Engineer: The target is a head decoration protein from Bacteroidales: MKRYTTTPAGAAEPIRIEQVFAEKPGGGLVEDPGFDVPETTAVYAKGNGKYAVIKAYRLAAAVAKADTTLKIAKGSGIAVGDVLAFGKKGVACTAIDTSAADSDKVTVTMGVDIPAGSVLYQAKAESADAAVPVGTPVYVTGNALAGGMGEQPLRLVNGANLRKETACMGDDIAGQMKNITLV

The starting design is a 90-residue minibinder: DNYGAELTAREIRDFLMEFYDNYLKKNYPEYFSKEVFKELFRRALNEYYRNYGLTARGFIRVVEEFFREKMGDEKYRKVLEEFLRFLERQ

Co-folded model of the target and the binder:
């Protein structure tokens, strides 16, 4: 017999996908990055039919040009040495403080103003004006990856309307995929 | 109905690890390790993938086949009953 229980409001996953138009038939194997990856995370091809995630770092607050730290939402999988990028500017983080409950504080000087709510992407290398993602985004995850469980088959979406406020990407990544729209 | 509800990968992982830690590790260590349960997790995700989702009934079916494979036709039933009891507490 099913038993009804009340789940606290903060326990529910946010809605991230408004509509799916197209998926890769058969999905694909995605490498385990060692942390939980929500749906709508962009992936790039690793070869041999395997994919890897492009980390996304949603700002908890606006960043000023001179700031030497920034705050991002929990659960990004950020590691020291990750290159955080906005537009074409990419800068490697040198320290991470996870002690706050609602955000992570990252030591990085982006050197540009970035609006609150922006989503930075994981870049291949530092750059002042030519940053690119760690790999070319080709799909977004259509379901979550459970960190710590090894590589996993996921649905891979190449056509969708994603909710801008909750999707695990910003315009920099979505703009590289013809049929992914942040709405 | 709870048995028709779709499960997320995180829910499957957390549930499997909890069941392993609280029951299988103590009672059937000769059949199950954490690495063995990662295999069960992958089977559950393959069914999710093939079927555009994984319901509780689909998950139970995958788990039953897995327990039968690992323990044989006679021994698996007690473990499956405890799994079902554990699942219903979720």
């Amino acid at each position: 017999m099913k038993r009804y229980t009340t789940t606290p409001a903060g326990a529910a996953e946010p809605i991230r996908i408004e509509q799916v138009f197209a998926e890769k038939p058969g999905g694909g194997l995605v490498e385990d990055p060692g942390f939980d990856v929500p749906e709508t995370t962009a992936v790039y091809a690793k070869g041999n039919g395997k994919y890897a995630v492009i980390k996304a770092y949603r700002l908890a607050a606006a960043v000023a040009k001179a700031d030497t730290t920034l705050k991002i939402a929990k659960g990004s999988g950020i590691a020291v040495g990750d290159v955080l990028a906005f537009g074409k500017k990419g800068v490697a983080c040198t320290a991470i403080d996870t002690s706050a409950a609602d955000s992570d504080k990252v030591t990085v000087t982006m050197g540009v103003d970035i609006p609150a709510g922006s989503v930075l992407y994981q870049a291949k290398a530092e750059s002042a004006d030519a940053a690119v993602p760690v790999g070319t985004p080709v799909y977004v995850t259509g379901n979550a990856l459970a960190g710590g469980m090894g590589e996993q088959p996921l649905r891979l979406v190449n056509g969708a309307n994603l909710r801008k406020e909750t999707a695990c990407m910003g315009d920099d990544i979505a703009g590289q995929m013809k049929n992914i729209t942040l709405v | 109905d709870n048995y028709g509800a779709e499960l997320t990968a995180r829910e499957i992982r957390d549930f499997l690890m909890e069941f392993y830690d609280n029951y299988l590790k103590k009672n059937y260590p000769e059949y199950f390790s954490k690495e063995v349960f990662k295999e069960l997790f992958r089977r559950a995700l393959n069914e999710y993938y093939r079927n555009y989702g994984l319901t509780a009934r689909g998950f139970i079916r995958v788990v039953e086949e897995f327990f039968r494979e690992k323990m044989g036709d006679e021994k698996y039933r007690k473990v499956l009953e405890e799994f079902l009891r554990f699942l219903e507490r979720q």

What is the site like?

Analyst: It is mostly loops, including the target's N-terminal stretch, Gly26, Gly27, Asp36, Arg155 and a segment from Asn143 to Met149. Strands contribute Glu23 and Gln152 to Leu154. All structures and effects on binding here come from computed models of the complex, with nothing measured.

Engineer: What does L45Y do, in the binder's second helix?

Analyst: Leu45 has no contacts to assign, because the starting design cannot be placed reliably. The variant is more likely to bind, by the model, and becomes the running best. Tyr45 lies against target Gln152 and Pro153 and hydrogen-bonds to Asn143 and the Pro153 backbone. Its ring and hydroxyl probably help settle the helix against the strand.

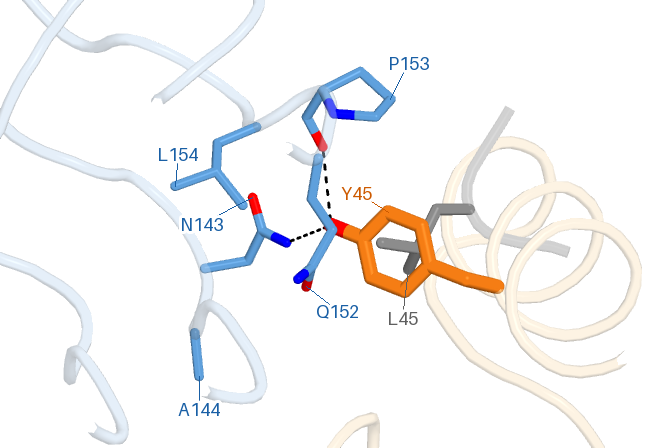
L45Y is shown with the old side chain gray, the new one orange, and target residues including Asn143, Gln152 and Pro153 blue. These views use one predicted model apiece and draw its polar contacts as dashes; the description keeps to bonds found in a majority of the models.

Engineer: And Y45A, removing the ring that meets target Asn143, Gln152 and Pro153?

Analyst: That is predicted to be harmful. Ala45 only grazes target Pro153, and binder Tyr49 trades its strand contacts for target Gly26 and Gly27. Alanine seems too short to hold this patch.

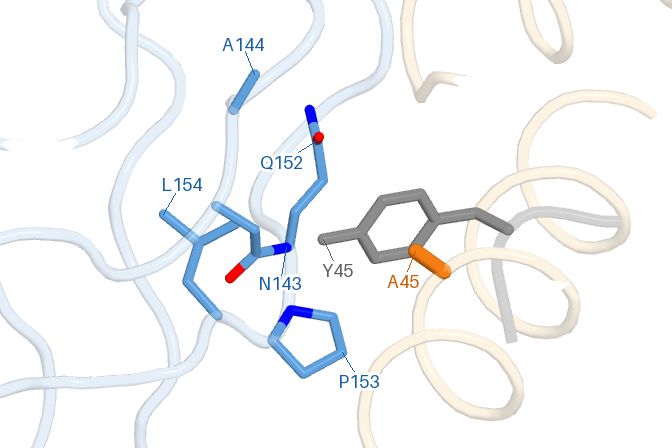
Y45A is shown beside target Asn143, Gln152 and Pro153.

Engineer: What about R13Y, in the first helix?

Analyst: Arg13 forms a salt bridge with target Asp36, rests against Ala146 and Met149, and hydrogen-bonds to the Gly147 backbone. By the model, the variant is far less likely to bind. It has no dependable placement, plausibly because tyrosine cannot supply the positive charge that pairs with the aspartate.

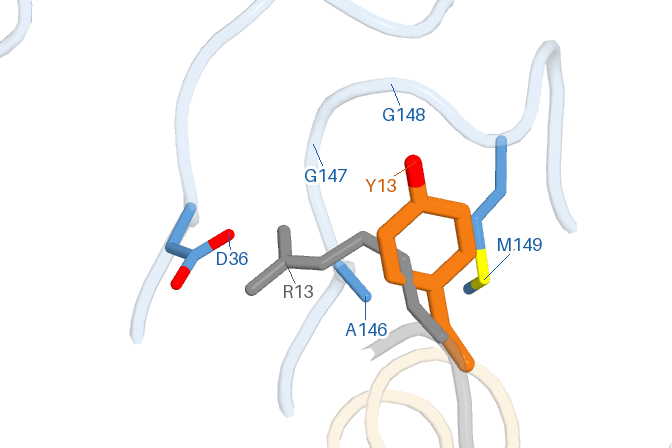
R13Y appears with target Asp36, Ala146, Gly147 and Met149.

Engineer: How do A9P and F15Y fare together in that helix?

Analyst: Ala9 brushes target Ala144 and Ala146, while Phe15 has no consistent contact. The pair is predicted to be helpful and is carried forward. Contacts at both positions stay much the same, but the binder shifts and its Asn2 meets target Tyr4. The contacts offer no clear explanation, and neither change can be credited alone.

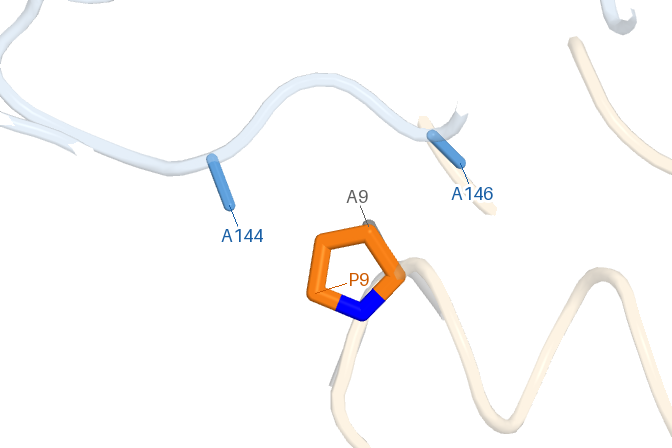
A9P is shown near target Ala144 and Ala146.

Engineer: What happens with Y49V, in the second helix?

Analyst: Tyr49 lies against target Pro153, Leu154 and Arg155, hydrogen-bonds to the Gly26 backbone, and bonds through its own backbone to Arg155. The change leaves the design less likely to bind, by the model. Val49 keeps only the backbone bond, and binder Tyr45 switches a hydrogen bond from target Pro153 to Ala144. In this setting, valine apparently cannot replace the ring's packing.

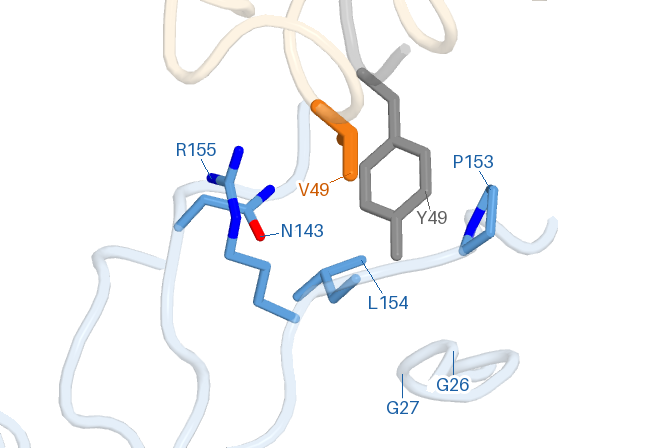
Y49V appears with target Gly26, Pro153, Leu154 and Arg155.

Engineer: And F37I, earlier in the same helix?

Analyst: Phe37 makes no lasting contact with the target. The change is predicted to be helpful and joins the running best. Ile37 just skims target Met149, which is too little to explain the gain.

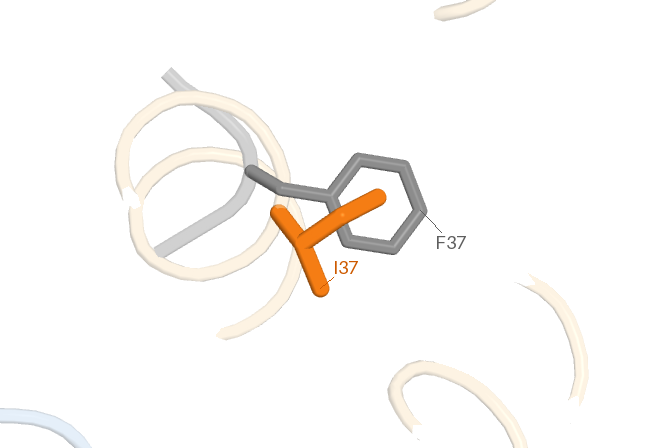
F37I is shown with no target residue near enough to draw.

Engineer: What does Y45L do on this background?

Analyst: It removes the tyrosine contacting target Asn143, Gln152 and Pro153, and is predicted to be very harmful. Leu45 touches only Gln152, the binder shifts, and its Tyr49 loses target Pro153 and the hydrogen bond to Arg155. Leucine's branched shape may fit this surface poorly.

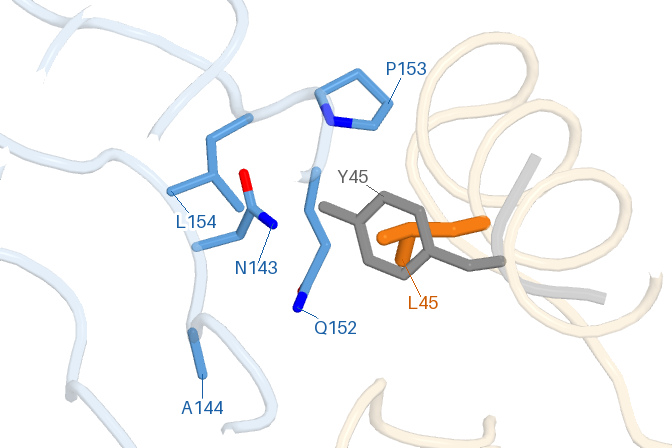
Y45L is shown beside target Asn143, Gln152 and Pro153.

Engineer: Suppose Y49V comes with G58D, in the third helix?

Analyst: Tyr49 contacts target Gly26 and Pro153 to Arg155, whereas Gly58 has no regular partner. This variant is about as likely to bind, by the model, so the running best stands. Val49 keeps just its backbone bond to target Arg155, Asp58 makes no stable contact, and binder Tyr45 gains target Leu154. Valine's earlier cost is absent, but both Asp58 and Ile37 are new since then, so the cause is unclear.

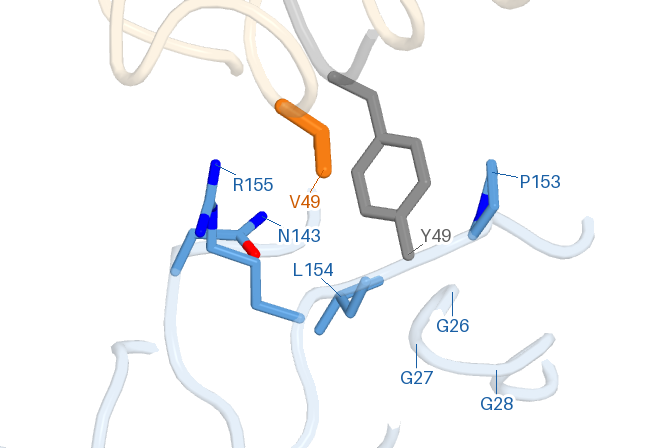
Y49V is drawn with target Gly26 and Pro153 to Arg155.

Engineer: What about Y49L alone, replacing those same contacts with target Gly26 and Pro153 to Arg155?

Analyst: The design becomes much less likely to bind, by the model. Leu49 retains target Pro153 and the backbone bond to Arg155 but loses Gly26 and Leu154. Reduced coverage probably contributes, though it does not explain why leucine fares worse than valine.

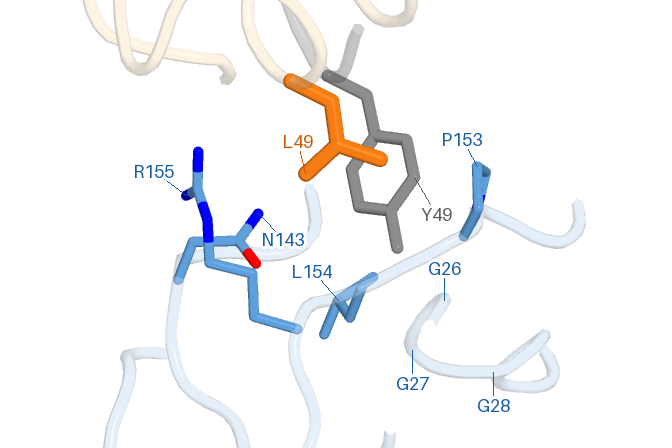
Y49L appears beside target Gly26, Pro153, Leu154 and Arg155.

Engineer: How does Y52R fare, in the loop after the second helix?

Analyst: Tyr52 leans on target Arg155. The change is predicted to be harmless, but brings no gain and is not kept. Arg52 still touches Arg155 and adds a salt bridge to target Glu23. Repulsion between the neighbouring arginines may cancel that attraction.

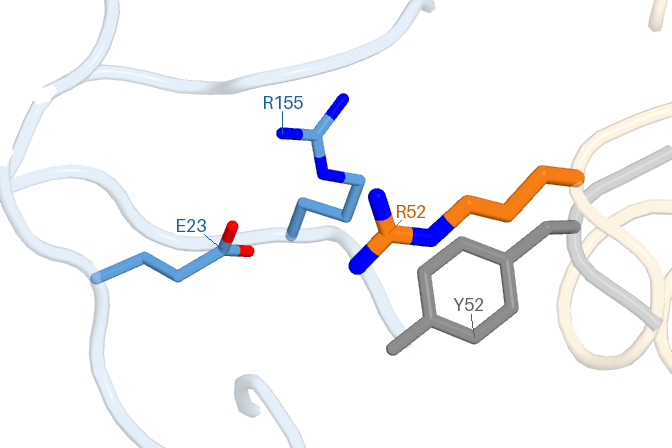
Y52R is shown with target Glu23 and Arg155.

Engineer: And Y49T with Y52D?

Analyst: Both tyrosines touch target Arg155, and Tyr49 also reaches Gly26, Pro153 and Leu154. Together the changes are predicted to be strongly harmful. Thr49 hydrogen-bonds to target Asn143, and Asp52 forms a salt bridge with Arg155. These polar links seem a poor exchange for the lost packing, though the two effects cannot be separated.

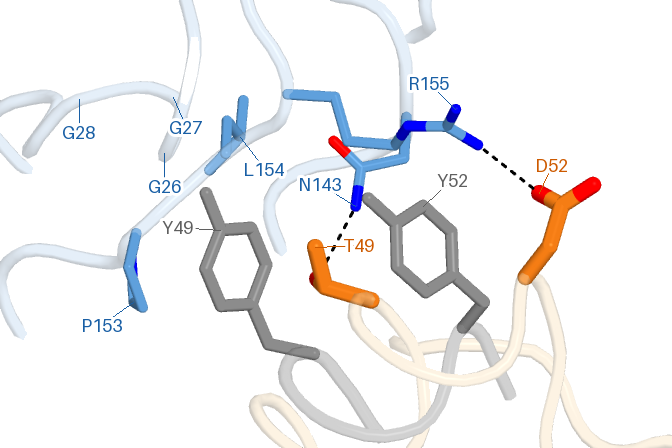
Y49T and Y52D appear with target Asn143 and Pro153 to Arg155.

Engineer: What about N2W, in the binder's opening loop, with Y49N?

Analyst: Asn2 lies along target Met1 to Tyr4 and hydrogen-bonds to the Lys2 backbone, while Tyr49 spans target Gly26 and Pro153 to Arg155. By the model, this variant is less likely to bind. The binder moves, Trp2 only brushes target Arg3 and Thr5, and Asn49 hydrogen-bonds to target Asn143 and the Pro153 backbone. Lost packing at either position could be responsible.

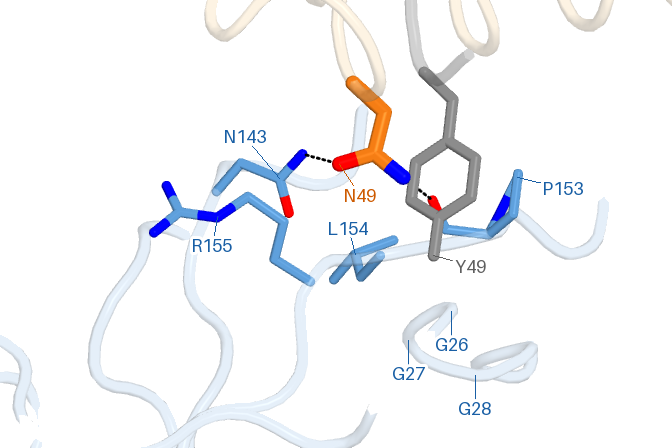
Y49N is shown near target Gly26, Asn143 and Pro153.

Engineer: What do E11L and L87A do, in the first and fourth helices?

Analyst: Glu11 touches and hydrogen-bonds to target Thr7, and Leu87 rests on target Tyr4. The pair is predicted to be neutral and is not carried forward. Leu11 now meets Tyr4, while binder Ala56, Phe59, Phe83 and Ala87 gather around target Met1. New nonpolar contacts may balance what is lost.

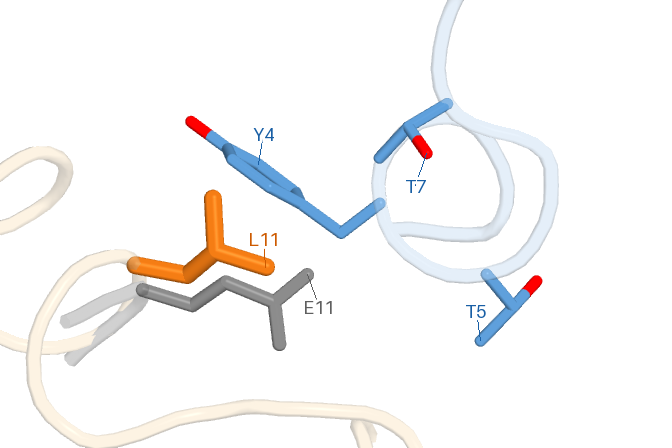
E11L appears with target Tyr4, Thr5 and Thr7.

Engineer: And N2I with P9F?

Analyst: Asn2 contacts target Met1 to Tyr4, and Pro9 lightly meets target Ala144 and Ala146. This combination is far less likely to bind, by the model, and no reliable arrangement emerges. Phenylalanine might crowd the target loop, and isoleucine cannot make side-chain hydrogen bonds, but neither effect is isolated.

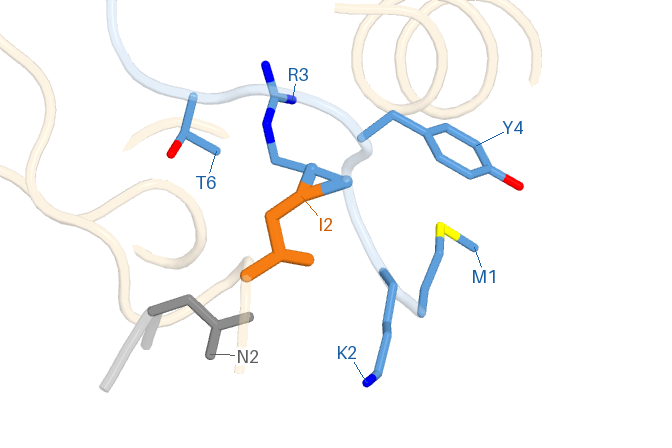
N2I is shown beside target Met1 to Tyr4.

Engineer: What if E11L is paired with R13S?

Analyst: Glu11 contacts target Thr7, and Arg13 links target Asp36 to Ala146, Gly147 and Met149. The changes are predicted to be very harmful. The binder repositions, Leu11 has no persistent contact, and Ser13 keeps only target Met149. Since E11L is tolerated in another pairing and R13Y also fares badly, losing the arginine is the likelier cause.

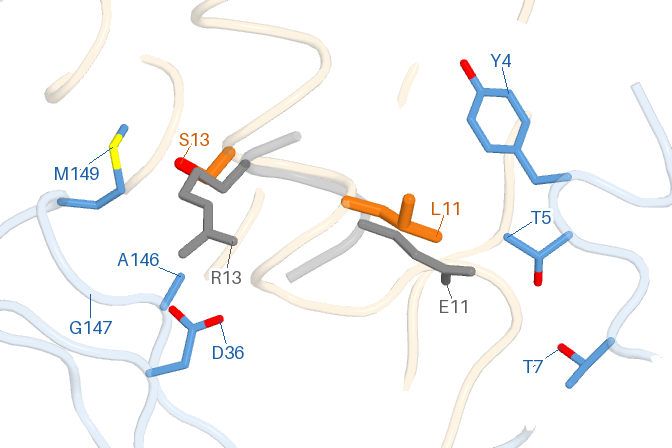
R13S and E11L appear with target Thr7, Asp36, Gly147 and Met149.

Engineer: How about Y45H with Y49I?

Analyst: Tyr45 engages target Asn143, Gln152 and Pro153, and Tyr49 engages target Gly26 and Pro153 to Arg155. By the model, the variant is much less likely to bind. His45 keeps only Pro153, including the hydrogen bond, while Ile49 covers Pro153 to Arg155 without hydrogen bonds. Polar histidine may pack too poorly here to offset the lost bonds.

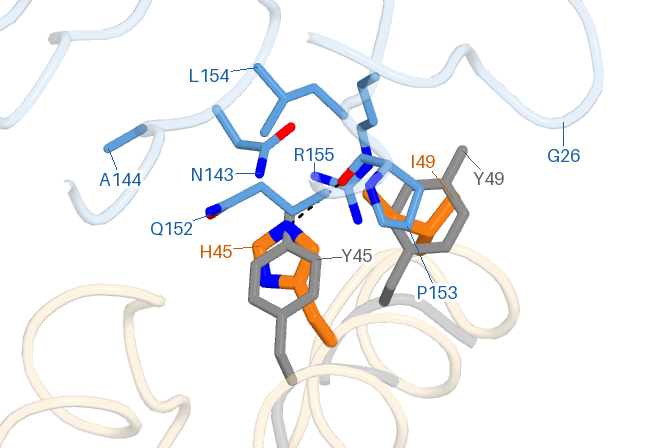
Y49I and Y45H are drawn with target Asn143 and Gln152 to Arg155.

Engineer: And Y45M with Y49V?

Analyst: These replace the same tyrosines, which contact target Gly26, Asn143 and Gln152 to Arg155. The pair is predicted to be helpful and gives the new running best. Met45 sits against target Pro153, Val49 covers Pro153 to Arg155, and binder Tyr52 gains target Glu23. Valine makes no such packing alongside Tyr45, so flexible methionine may let it settle onto the strand. The contacts alone do not explain the wide gap from the histidine and isoleucine pair.

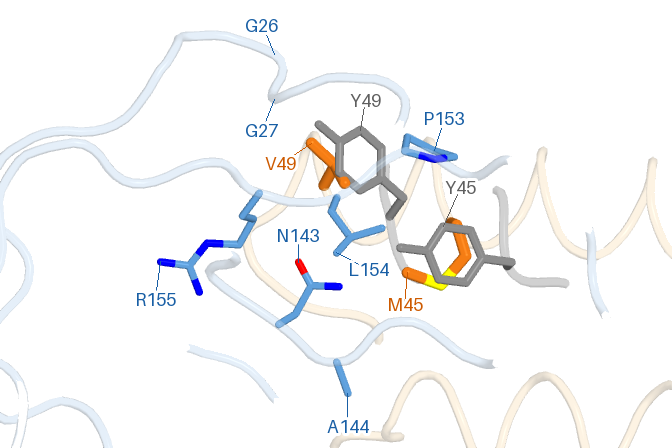
Y49V and Y45M are drawn with target Pro153, Leu154 and Arg155.

Engineer: What about E88R and Q90I, at the binder's C-terminal end?

Analyst: Glu88 lies against target Met1, and Gln90 grazes target Tyr4 and Thr6. The variant is about equally likely to bind, by the model, and is not kept. Neither new residue holds a contact, suggesting that this end contributes little.

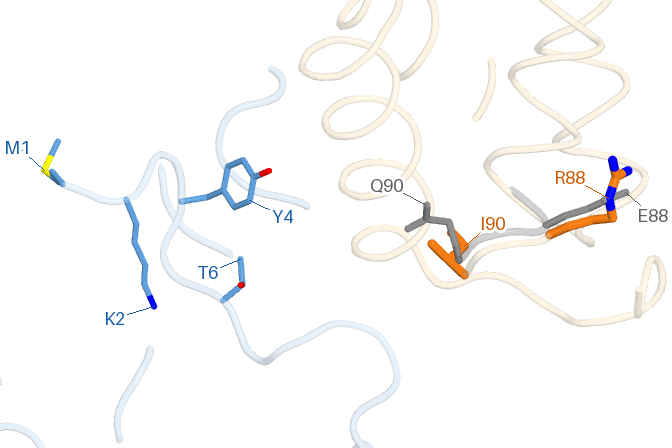
Q90I and E88R appear with target Met1, Tyr4 and Thr6.

Engineer: Which design ranks best overall?

Analyst: The one carrying A9P, F15Y, F37I, L45M and Y49V relative to the start. It is far more likely to bind, by the model, and its interface is predicted with confidence. Its sequence is: DNYGAELTPREIRDYLMEFYDNYLKKNYPEYFSKEVIKELFRRAMNEYVRNYGLTARGFIRVVEEFFREKMGDEKYRKVLEEFLRFLERQ

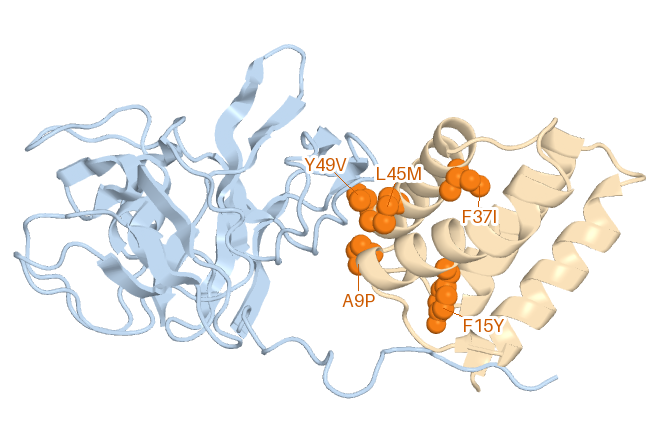
The whole final complex is shown with the target pale blue, the binder pale orange, and side chains that differ from the start as orange spheres.

Engineer: So what does this target want from a binder?

Analyst: The predictions favor positive charge on the first helix. Binder Arg13 pairs with target Asp36 and bonds to the Gly147 backbone, and binder Arg10 pairs with target Glu13 and Asp36. Nearby, the binder's compact Pro9 meets target Ala144, while its Met17, Lys38 and Phe41 surround target Met149, although no variant tests those three.

Along target Pro153 to Arg155, they favor packing from binder positions 45 and 49, chosen as a pair. Two tyrosines serve, but methionine with valine ranks higher even without their hydrogen bonds. At binder position 52, tyrosine and arginine both reach over target Arg155 and fare alike.

They disfavor replacing binder Arg13, putting alanine or leucine at 45 beside Tyr49, and putting leucine at 49 beside Tyr45. Histidine at 45, small polar residues at 49 and hydrophobic replacements for Asn2 also look unfavorable, though that evidence comes only from paired changes.